The target is a plasmid recombination enzyme from Bacillota.

Target sequence: MSYFFIIKMQKLKASEILEAQFHNQREGVSKTNPYIDKEKSHLNYDILNPQRIDYQEAVEKRIEKAILSKKKIRKDAVRLCEILISSEKDFFNKLSEKEIKRFFMKGLEFLQKRYGAENIIYATVHYDEKTPHMHVGFVPITEDFRLNANDIFTRLNLVMLQDDLLIHLNEAGFVLKRSVSGNREELAKMFF

Starting minibinder sequence: DLEELLSPEARDLLRELRRLNVVPVFPDPDRAPTAEELRMILEAYRDFPGPGGSQVYMLVGPRQ

Computed backbone of the complex, before any changes:
């Protein structure tokens, strides 16, 4: 059986990084997500970081190391991009814990190759919500060492990201499919 | 105008996505999305809450 592949991409300015950290590392009280099961939060992990990290500090350190221009970076510049990877609940329900860890590891490997492993700050896997998912955050540094999320994420590049990552995961042995078009009853079976 | 080509349900769903600052991404820019496609995007977005306030690009399997 084939399952849909889900990608969410979000561009974060400096003022939005703390909220992402609090959400991803389960810091503070979440009022906006009724599906967090605190008894399961100990199952959450980060592939890259064995302990919590300071997102702002990590982002600033990477920018200082990689960005060679001394020109002022705009206050409203995107400094962190986050990609969420997931699938349908039933896809994960058929996998062992080891297979789920491998699924997210393969997803991270692809993103490291595509966006530069040095630019990736975190790869946080959540098990304490409705469906397992991974948040991967990275500093949007171009190949010519500029901070520019819009040059990395055009609409075409987002479509290609989805296709290429789907192929990568299928080649790793995970049975995922593209969405079906215009079939309401089939969509309802897959998500409801 | 693409909105004029949408069914009434699709227009309502697209307005809700815009209110949430969510950009649905489909592989074919020359075709109006269906209500089912937009509903699938909205429901996937709701299943994966995250930091608020930022524009979100949401992809749930490209269409063939």
């Amino acid at each position: 059986m084939s399952y849909f592949f889900i990608i969410k991409m979000q561009k974060l300015k400096a003022s939005e990084i703390l909220e992402a950290q609090f959400h991803n590392q389960r810091e503070g009280v979440s009022k906006t997500n009724p599906y967090i099961d605190k008894e399961k939060s100990h199952l959450n992990y980060d592939i890259l970081n064995p302990q919590r990290i300071d997102y702002q500090e990590a982002v600033e350190k990477r920018i200082e190391k990689a960005i060679l221009s001394k020109k002022k970076i705009r206050k409203d510049a995107v400094r962190l991009c986050e990609i969420l990877i997931s699938s349908e609940k039933d896809f994960f329900n058929k996998l062992s814990e080891k297979e789920i860890k491998r699924f997210f590891m393969k997803g991270l490997e692809f993103l490291q190759k595509r966006y530069g492993a040095e630019n990736i700050i975190y790869a946080t896997v959540h098990y304490d919500e409705k469906t397992p998912h991974m948040h991967v955050g990275f500093v949007p540094i171009t190949e010519d060492f500029r901070l520019n999320a819009n040059d990395i994420f055009t609409r075409l590049n987002l479509v290609m990201l989805q296709d290429d990552l789907l192929i990568h995961l299928n080649e790793a042995g995970f049975v995922l499919k593209r969405s079906v078009s215009g079939n309401r009853e089939e969509l309802a079976k897959m998500f409801f | 105008d693409l909105e004029e080509l949408l069914s009434p349900e699709a227009r309502d769903l697209l307005r809700e996505l815009r209110r949430l600052n969510v950009v649905p991404v489909f592989p074919d820019p020359d075709r109006a999305p269906t209500a089912e496609e937009l509903r699938m995007i909205l429901e996937a977005y709701r299943d994966f809450p995250g930091p608020g306030g930022s524009q979100v690009y949401m992809l749930v399997g490209p269409r063939q």

All structures and binding outcomes described here come from computation rather than experimental measurement.

## Variant 1

Binder Phe48 changes to Ile and Gln55 to Pro. Phe48 rests against target Ile6, Leu84, Ser86, Thr131 and His133 and hydrogen-bonds through its backbone to Lys8, while Gln55 only grazes the target.

The variant is a poorer predicted binder, so the starting design remains the running best. Ile48 touches only target Lys8 and Leu84 and loses the hydrogen bond. It is probably too small for this patch, although the proline may also contribute.

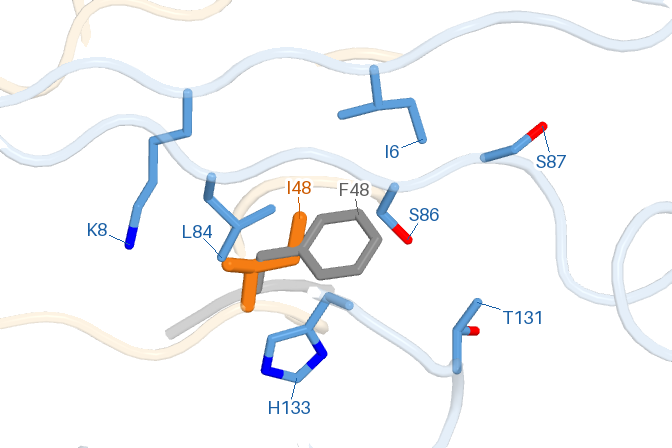
Phe48 to Ile near target Ile6, Leu84 and His133, with the old side chain gray, the new one orange and target residues blue. In every panel, a dashed line is a polar contact in that particular model; the description keeps to bonds found in a majority of the models.

## Variant 2

Binder Pro51, a loop residue against target Glu19 and Ala20, changes to Arg, and the peripheral Gln55 to Leu.

Predicted binding is essentially unchanged, and neither mutation is kept. Arg51 reaches target Leu12 and His23, hydrogen-bonds to Asn24 and forms a salt bridge with Glu82, but binder Gly52 loses its backbone bond to target Glu19. That loss, or the cost of partly burying a charge, may offset the gains.

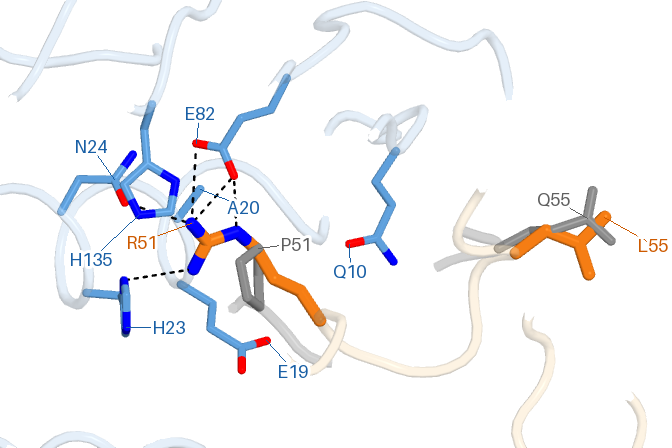
Pro51 to Arg and Gln55 to Leu, with target Glu19, His23, Asn24 and Glu82.

## Variant 3

The binder mutations are Phe48 to Trp, Pro51 to Phe and Val60 to Leu. The original residues meet the target's Leu84 patch, its Glu19 and Ala20, and its Phe4, respectively.

The modelled interaction gets stronger, making this the running best. Trp48 keeps the phenylalanine's contacts, leans on target Lys8 and hydrogen-bonds to His133. Phe51 adds target Leu12, His23 and Glu82, while Leu60 stays on Phe4. The larger rings plausibly fill the surface better, though no mutation is isolated.

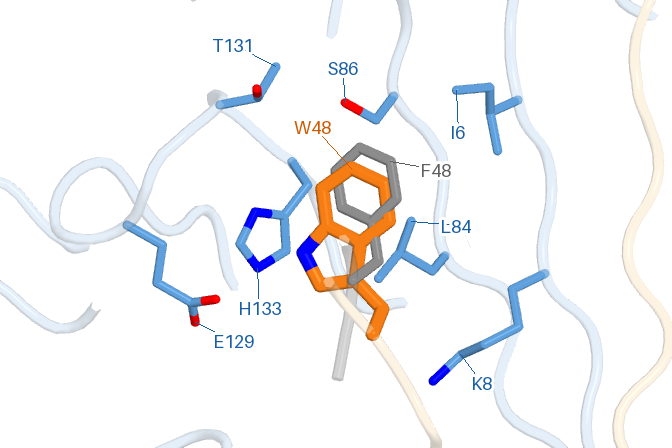
Phe48 to Trp among target Ile6, Lys8, Leu84 and His133.

## Variant 4

Binder Met40 changes to Arg, Trp48 to Leu and Gly52 to Val. The helical Met40 touches target Phe4 and Glu88, Trp48 covers the Leu84 patch, and the Gly52 backbone bonds to target Glu19.

The combination is predicted to weaken binding greatly and is discarded. The binder shifts, and Leu48 loses target Ile6, Lys8 and Thr131. Arg40 pairs with target Glu88 but approaches the like-charged Lys177, while Val52 rests on Glu19. Lost packing, repulsion and loop strain are all possible causes.

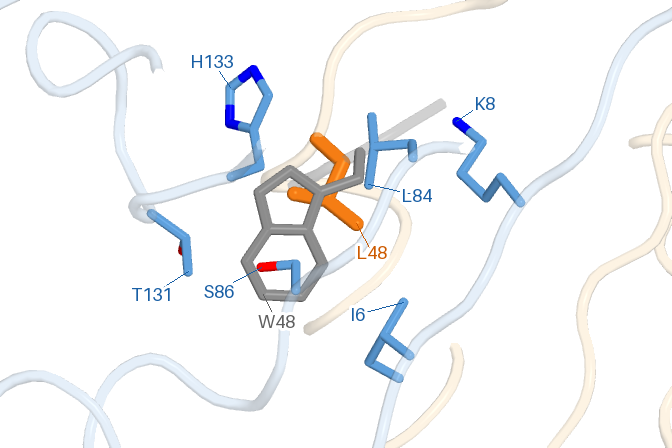
Trp48 to Leu near target Ile6, Leu84 and His133, with the old binder laid onto the new pose.

## Variant 5

Binder Met40 to Arg and Gly52 to Val recur with Trp48 intact, altering the residues beside target Phe4 and Glu88, and Glu19, respectively.

This is a far poorer predicted binder than the running best. It cannot be placed reliably on the target, so its contacts are unknown. The pair is evidently damaging even with the tryptophan present.

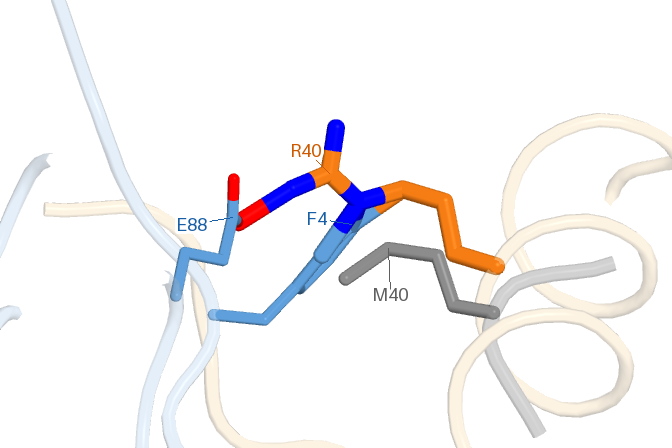
Met40 to Arg, with target Phe4 and Glu88.

## Variant 6

Binder Met40 to Arg is now paired with Arg63 to His. Both original residues touch target Phe4, and Met40 also meets Glu88.

Expected affinity stays about level, and the running best stands. Both new side chains retain target Phe4, although Arg40 leaves Glu88. Since Arg40 appears tolerated, Val52 is the likelier cause of the preceding losses, perhaps because the loop needs glycine's backbone freedom.

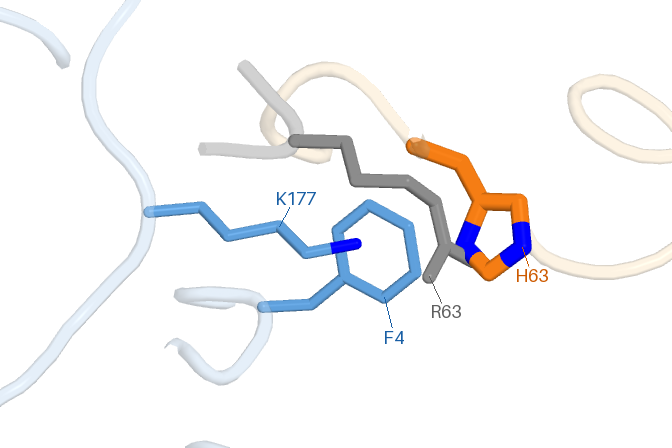
Arg63 to His near target Phe4 and Lys177, with the old binder laid onto the new pose.

## Variant 7

Binder Phe51 and Leu59 both change to Tyr. Phe51 lies among target Leu12, Glu19, Ala20, His23 and Glu82. Leu59, on a strand paired with the target's, touches target Ile7, Leu158 and Gln162.

The mutations are predicted to stabilize the complex, and both enter the running best. Tyr51 hydrogen-bonds to target Asn24 and Glu82, while Tyr59 reaches target Leu161 and bonds to the Leu158 backbone. Each site seems to suit a ring with a polar tip, but their shares cannot be separated.

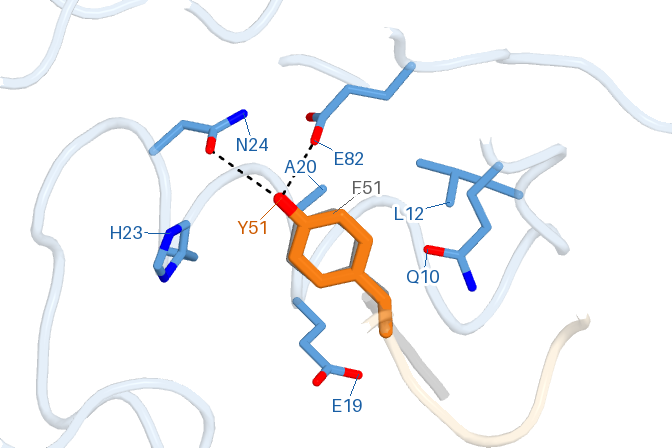
Phe51 to Tyr beside target Leu12, His23, Asn24 and Glu82.

## Variant 8

Binder Asp28 changes to Leu, Gly50 to Leu and Arg63 to Val. Asp28 touches target Val180, Gly50 skims the surface, and Arg63 contacts target Phe4 and hydrogen-bonds to Ser2.

The modelled interaction gets much weaker, and the mutations are dropped. No dependable binding arrangement emerges. Crowding at Gly50 or the loss of polar side chains could be responsible.

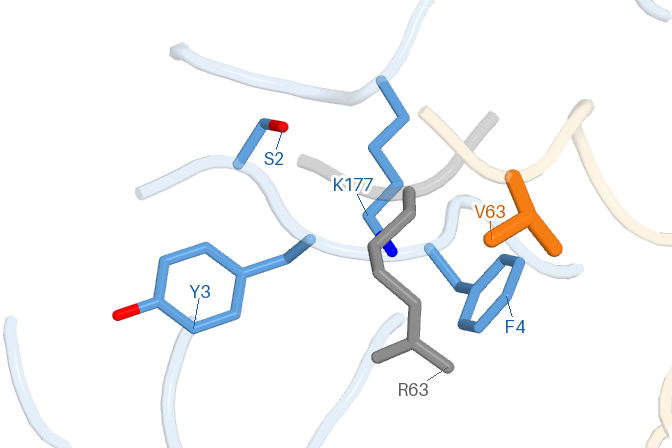
Arg63 to Val, with target Ser2, Tyr3, Phe4 and Lys177.

## Variant 9

The sole mutation is binder Gly61 to Ser. The glycine backbone hydrogen-bonds to target Phe5 and Gln162.

The change is expected to reduce affinity and is not retained. Ser61 keeps the Phe5 bond and adds another through its side chain, while target Gln162 bonds to binder Leu60 instead. Contacts elsewhere disappear, including binder Pro29 with target Leu187, suggesting that even a small side chain here disturbs the wider fit.

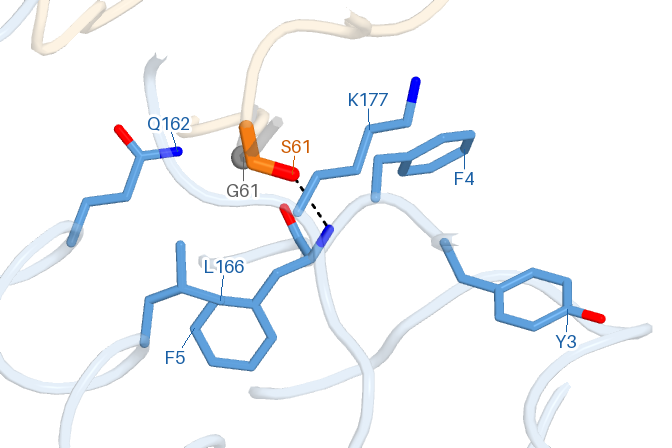
Gly61 to Ser near target Phe4, Phe5 and Gln162.

## Variant 10

Binder Tyr59 changes to Phe and Arg63 to Leu. Their original side chains hydrogen-bond to the target's Leu158 backbone and Ser2, respectively.

Predicted binding weakens, leaving the running best in place. Phe59 loses its side-chain bond and target Leu161, and Leu63 leaves target Ser2 and Phe4, merely brushing Ser179. This is consistent with a useful tyrosine hydroxyl, although either mutation could explain it.

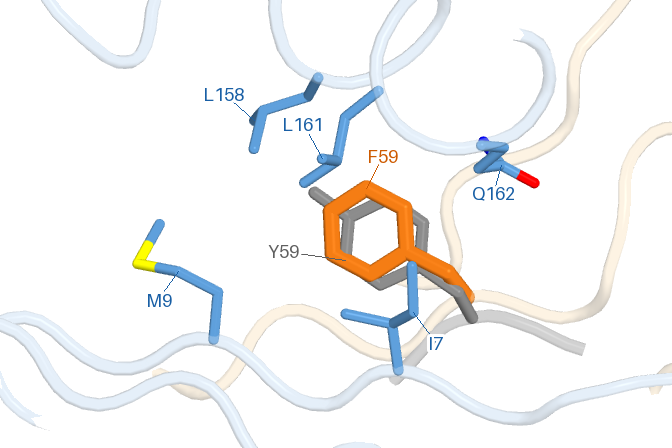
Tyr59 to Phe beside target Ile7, Leu158, Leu161 and Gln162.

## Variant 11

The binder mutations are Glu36 to Ile, Met58 to Asp and Gly61 to Gln. Glu36 has no persistent target contact, Met58 lies against target Lys8, and Gly61 bonds to target Phe5 and Gln162.

The set is predicted to destabilize the complex severely and is discarded. The binder's position becomes uncertain. Aspartate generally suits strands poorly, and glutamine may crowd position 61, but neither explanation is tested alone.

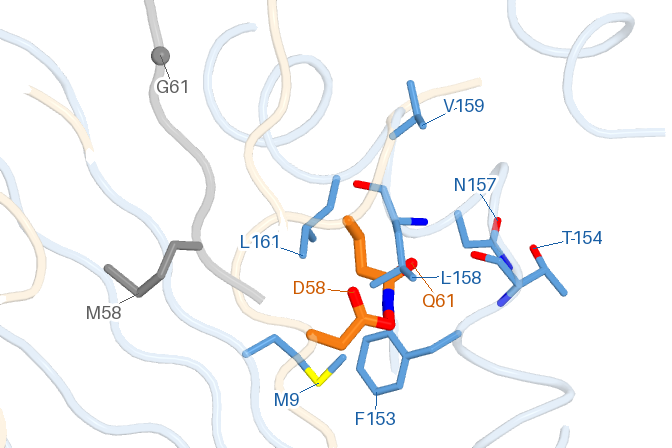
Gly61 to Gln and Met58 to Asp, laid onto the earlier pose, with target Met9, Leu158 and Leu161.

## Variant 12

Binder Pro49 changes to Leu, Tyr59 to Leu and Gln64 to Arg. Pro49 contacts target Lys8 and Thr32, Tyr59 sits by target Ile7 and Leu158, and Gln64 hydrogen-bonds to target Tyr3 and Lys177.

Expected affinity falls sharply, so none is kept. Without a trustworthy model of the complex the cause is unclear, though a looser loop and the missing tyrosine are plausible.

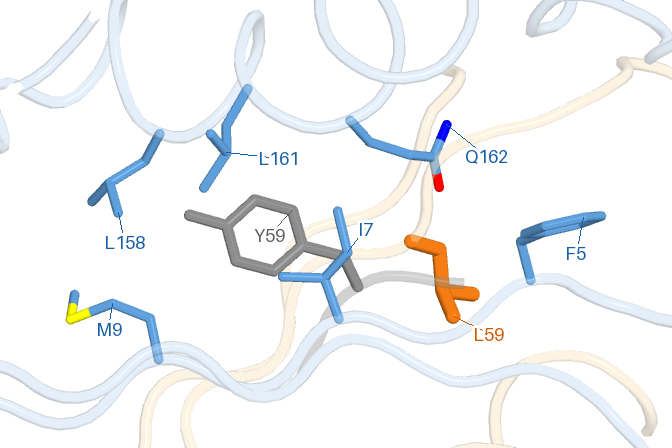
Tyr59 to Leu, laid onto the earlier pose, with target Ile7, Leu158 and Gln162.

## Variant 13

Binder Tyr51 reverts to Pro. The tyrosine lies along the target helix from Glu16 to His23 and hydrogen-bonds to Asn24 and Glu82.

The revertant is a far poorer predicted binder, and Tyr51 stays. Pro51 preserves the backbone bond to target Gln10 but loses Glu16, His23, Asn24 and Glu82. This single mutation establishes the position's importance in the models. Since the variant with Arg51 brought no net gain, an uncharged ring probably matters more than reach alone.

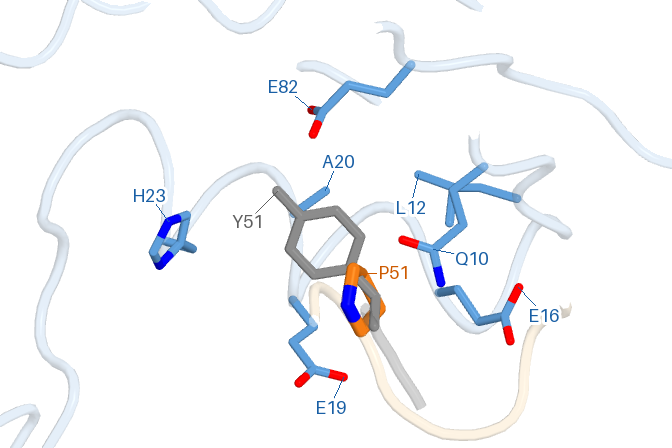
Tyr51 to Pro among target Gln10, Glu16, His23 and Glu82.

## Variant 14

Binder Met58, against target Lys8, changes to Gln, and Gly61, bonded to target Phe5 and Gln162, changes to His.

The modelled interaction gets far weaker, and the running best is unchanged. No credible placement is found. Every replacement of Gly61 has accompanied a loss, suggesting limited room there, although removing Met58 may also matter.

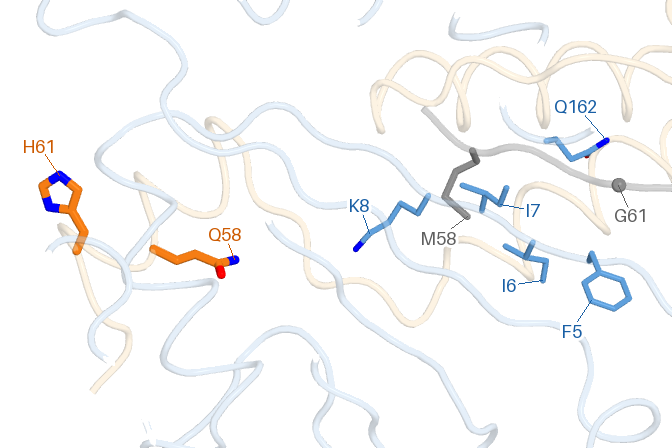
Gly61 to His and Met58 to Gln, laid onto the earlier pose, with target Phe5, Lys8 and Gln162.

## Variant 15

Binder Leu60, which touches target Phe4 just beyond the paired strand, changes to Pro.

The mutation is predicted to strengthen binding and joins the running best. The binder shifts: Pro60 meets target Val180, Pro27 gains target Arg178, and Val25 gains target Leu158 and Val159. Gly61 now bonds to target Ser179, and some contacts lapse, including binder Met40 with target Phe4. Proline's constrained backbone may steer the tail toward this target loop.

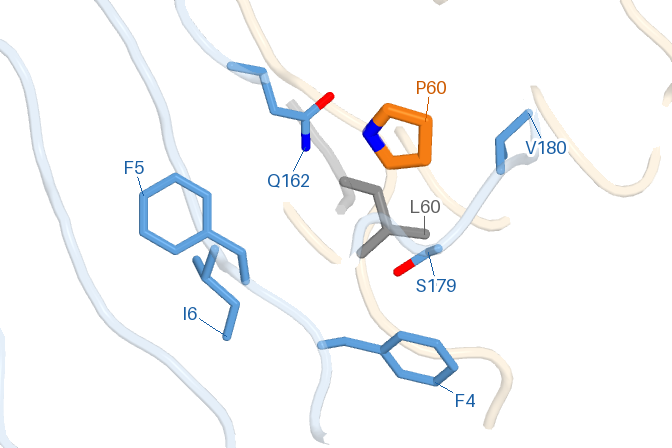
Leu60 to Pro, with target Phe4, Ser179 and Val180.

## What the predictions favor

Variant 15 is the overall best and a far better predicted binder than the start. It carries Phe48 to Trp, Pro51 to Tyr, Leu59 to Tyr and Val60 to Pro.

Final sequence: DLEELLSPEARDLLRELRRLNVVPVFPDPDRAPTAEELRMILEAYRDWPGYGGSQVYMYPGPRQ

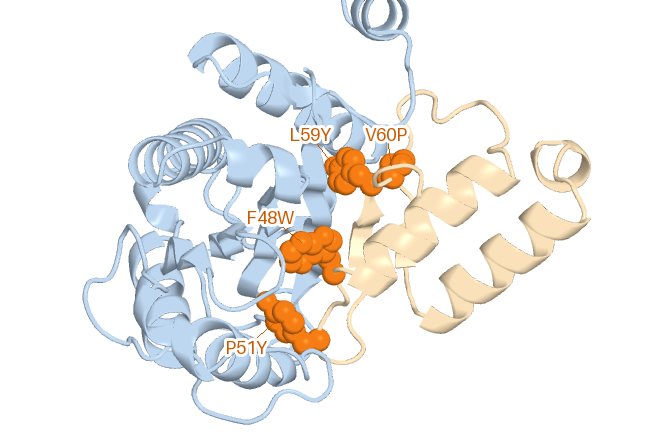
The final complex, with the target pale blue, the binder pale orange and side chains that differ from the start as orange spheres.

The predictions favor aromatic anchors flanking a binder strand whose Tyr57 pairs with target Met9. The clearest case is Tyr51, with its ring against the target helix and its hydroxyl at Glu82. Combined mutations also support a large ring at binder position 48, over target Ile6, Leu84 and His133, and a tyrosine at 59 that bonds to the target's Leu158 backbone. Proline is favored at 60, beside target Val180.

The models argue against shrinking these anchors or replacing binder Gly61 and, less directly, Gly52. Added salt bridges and hydrogen bonds do not reliably improve predicted binding, and seem most useful when the surrounding packing and loop shape are preserved.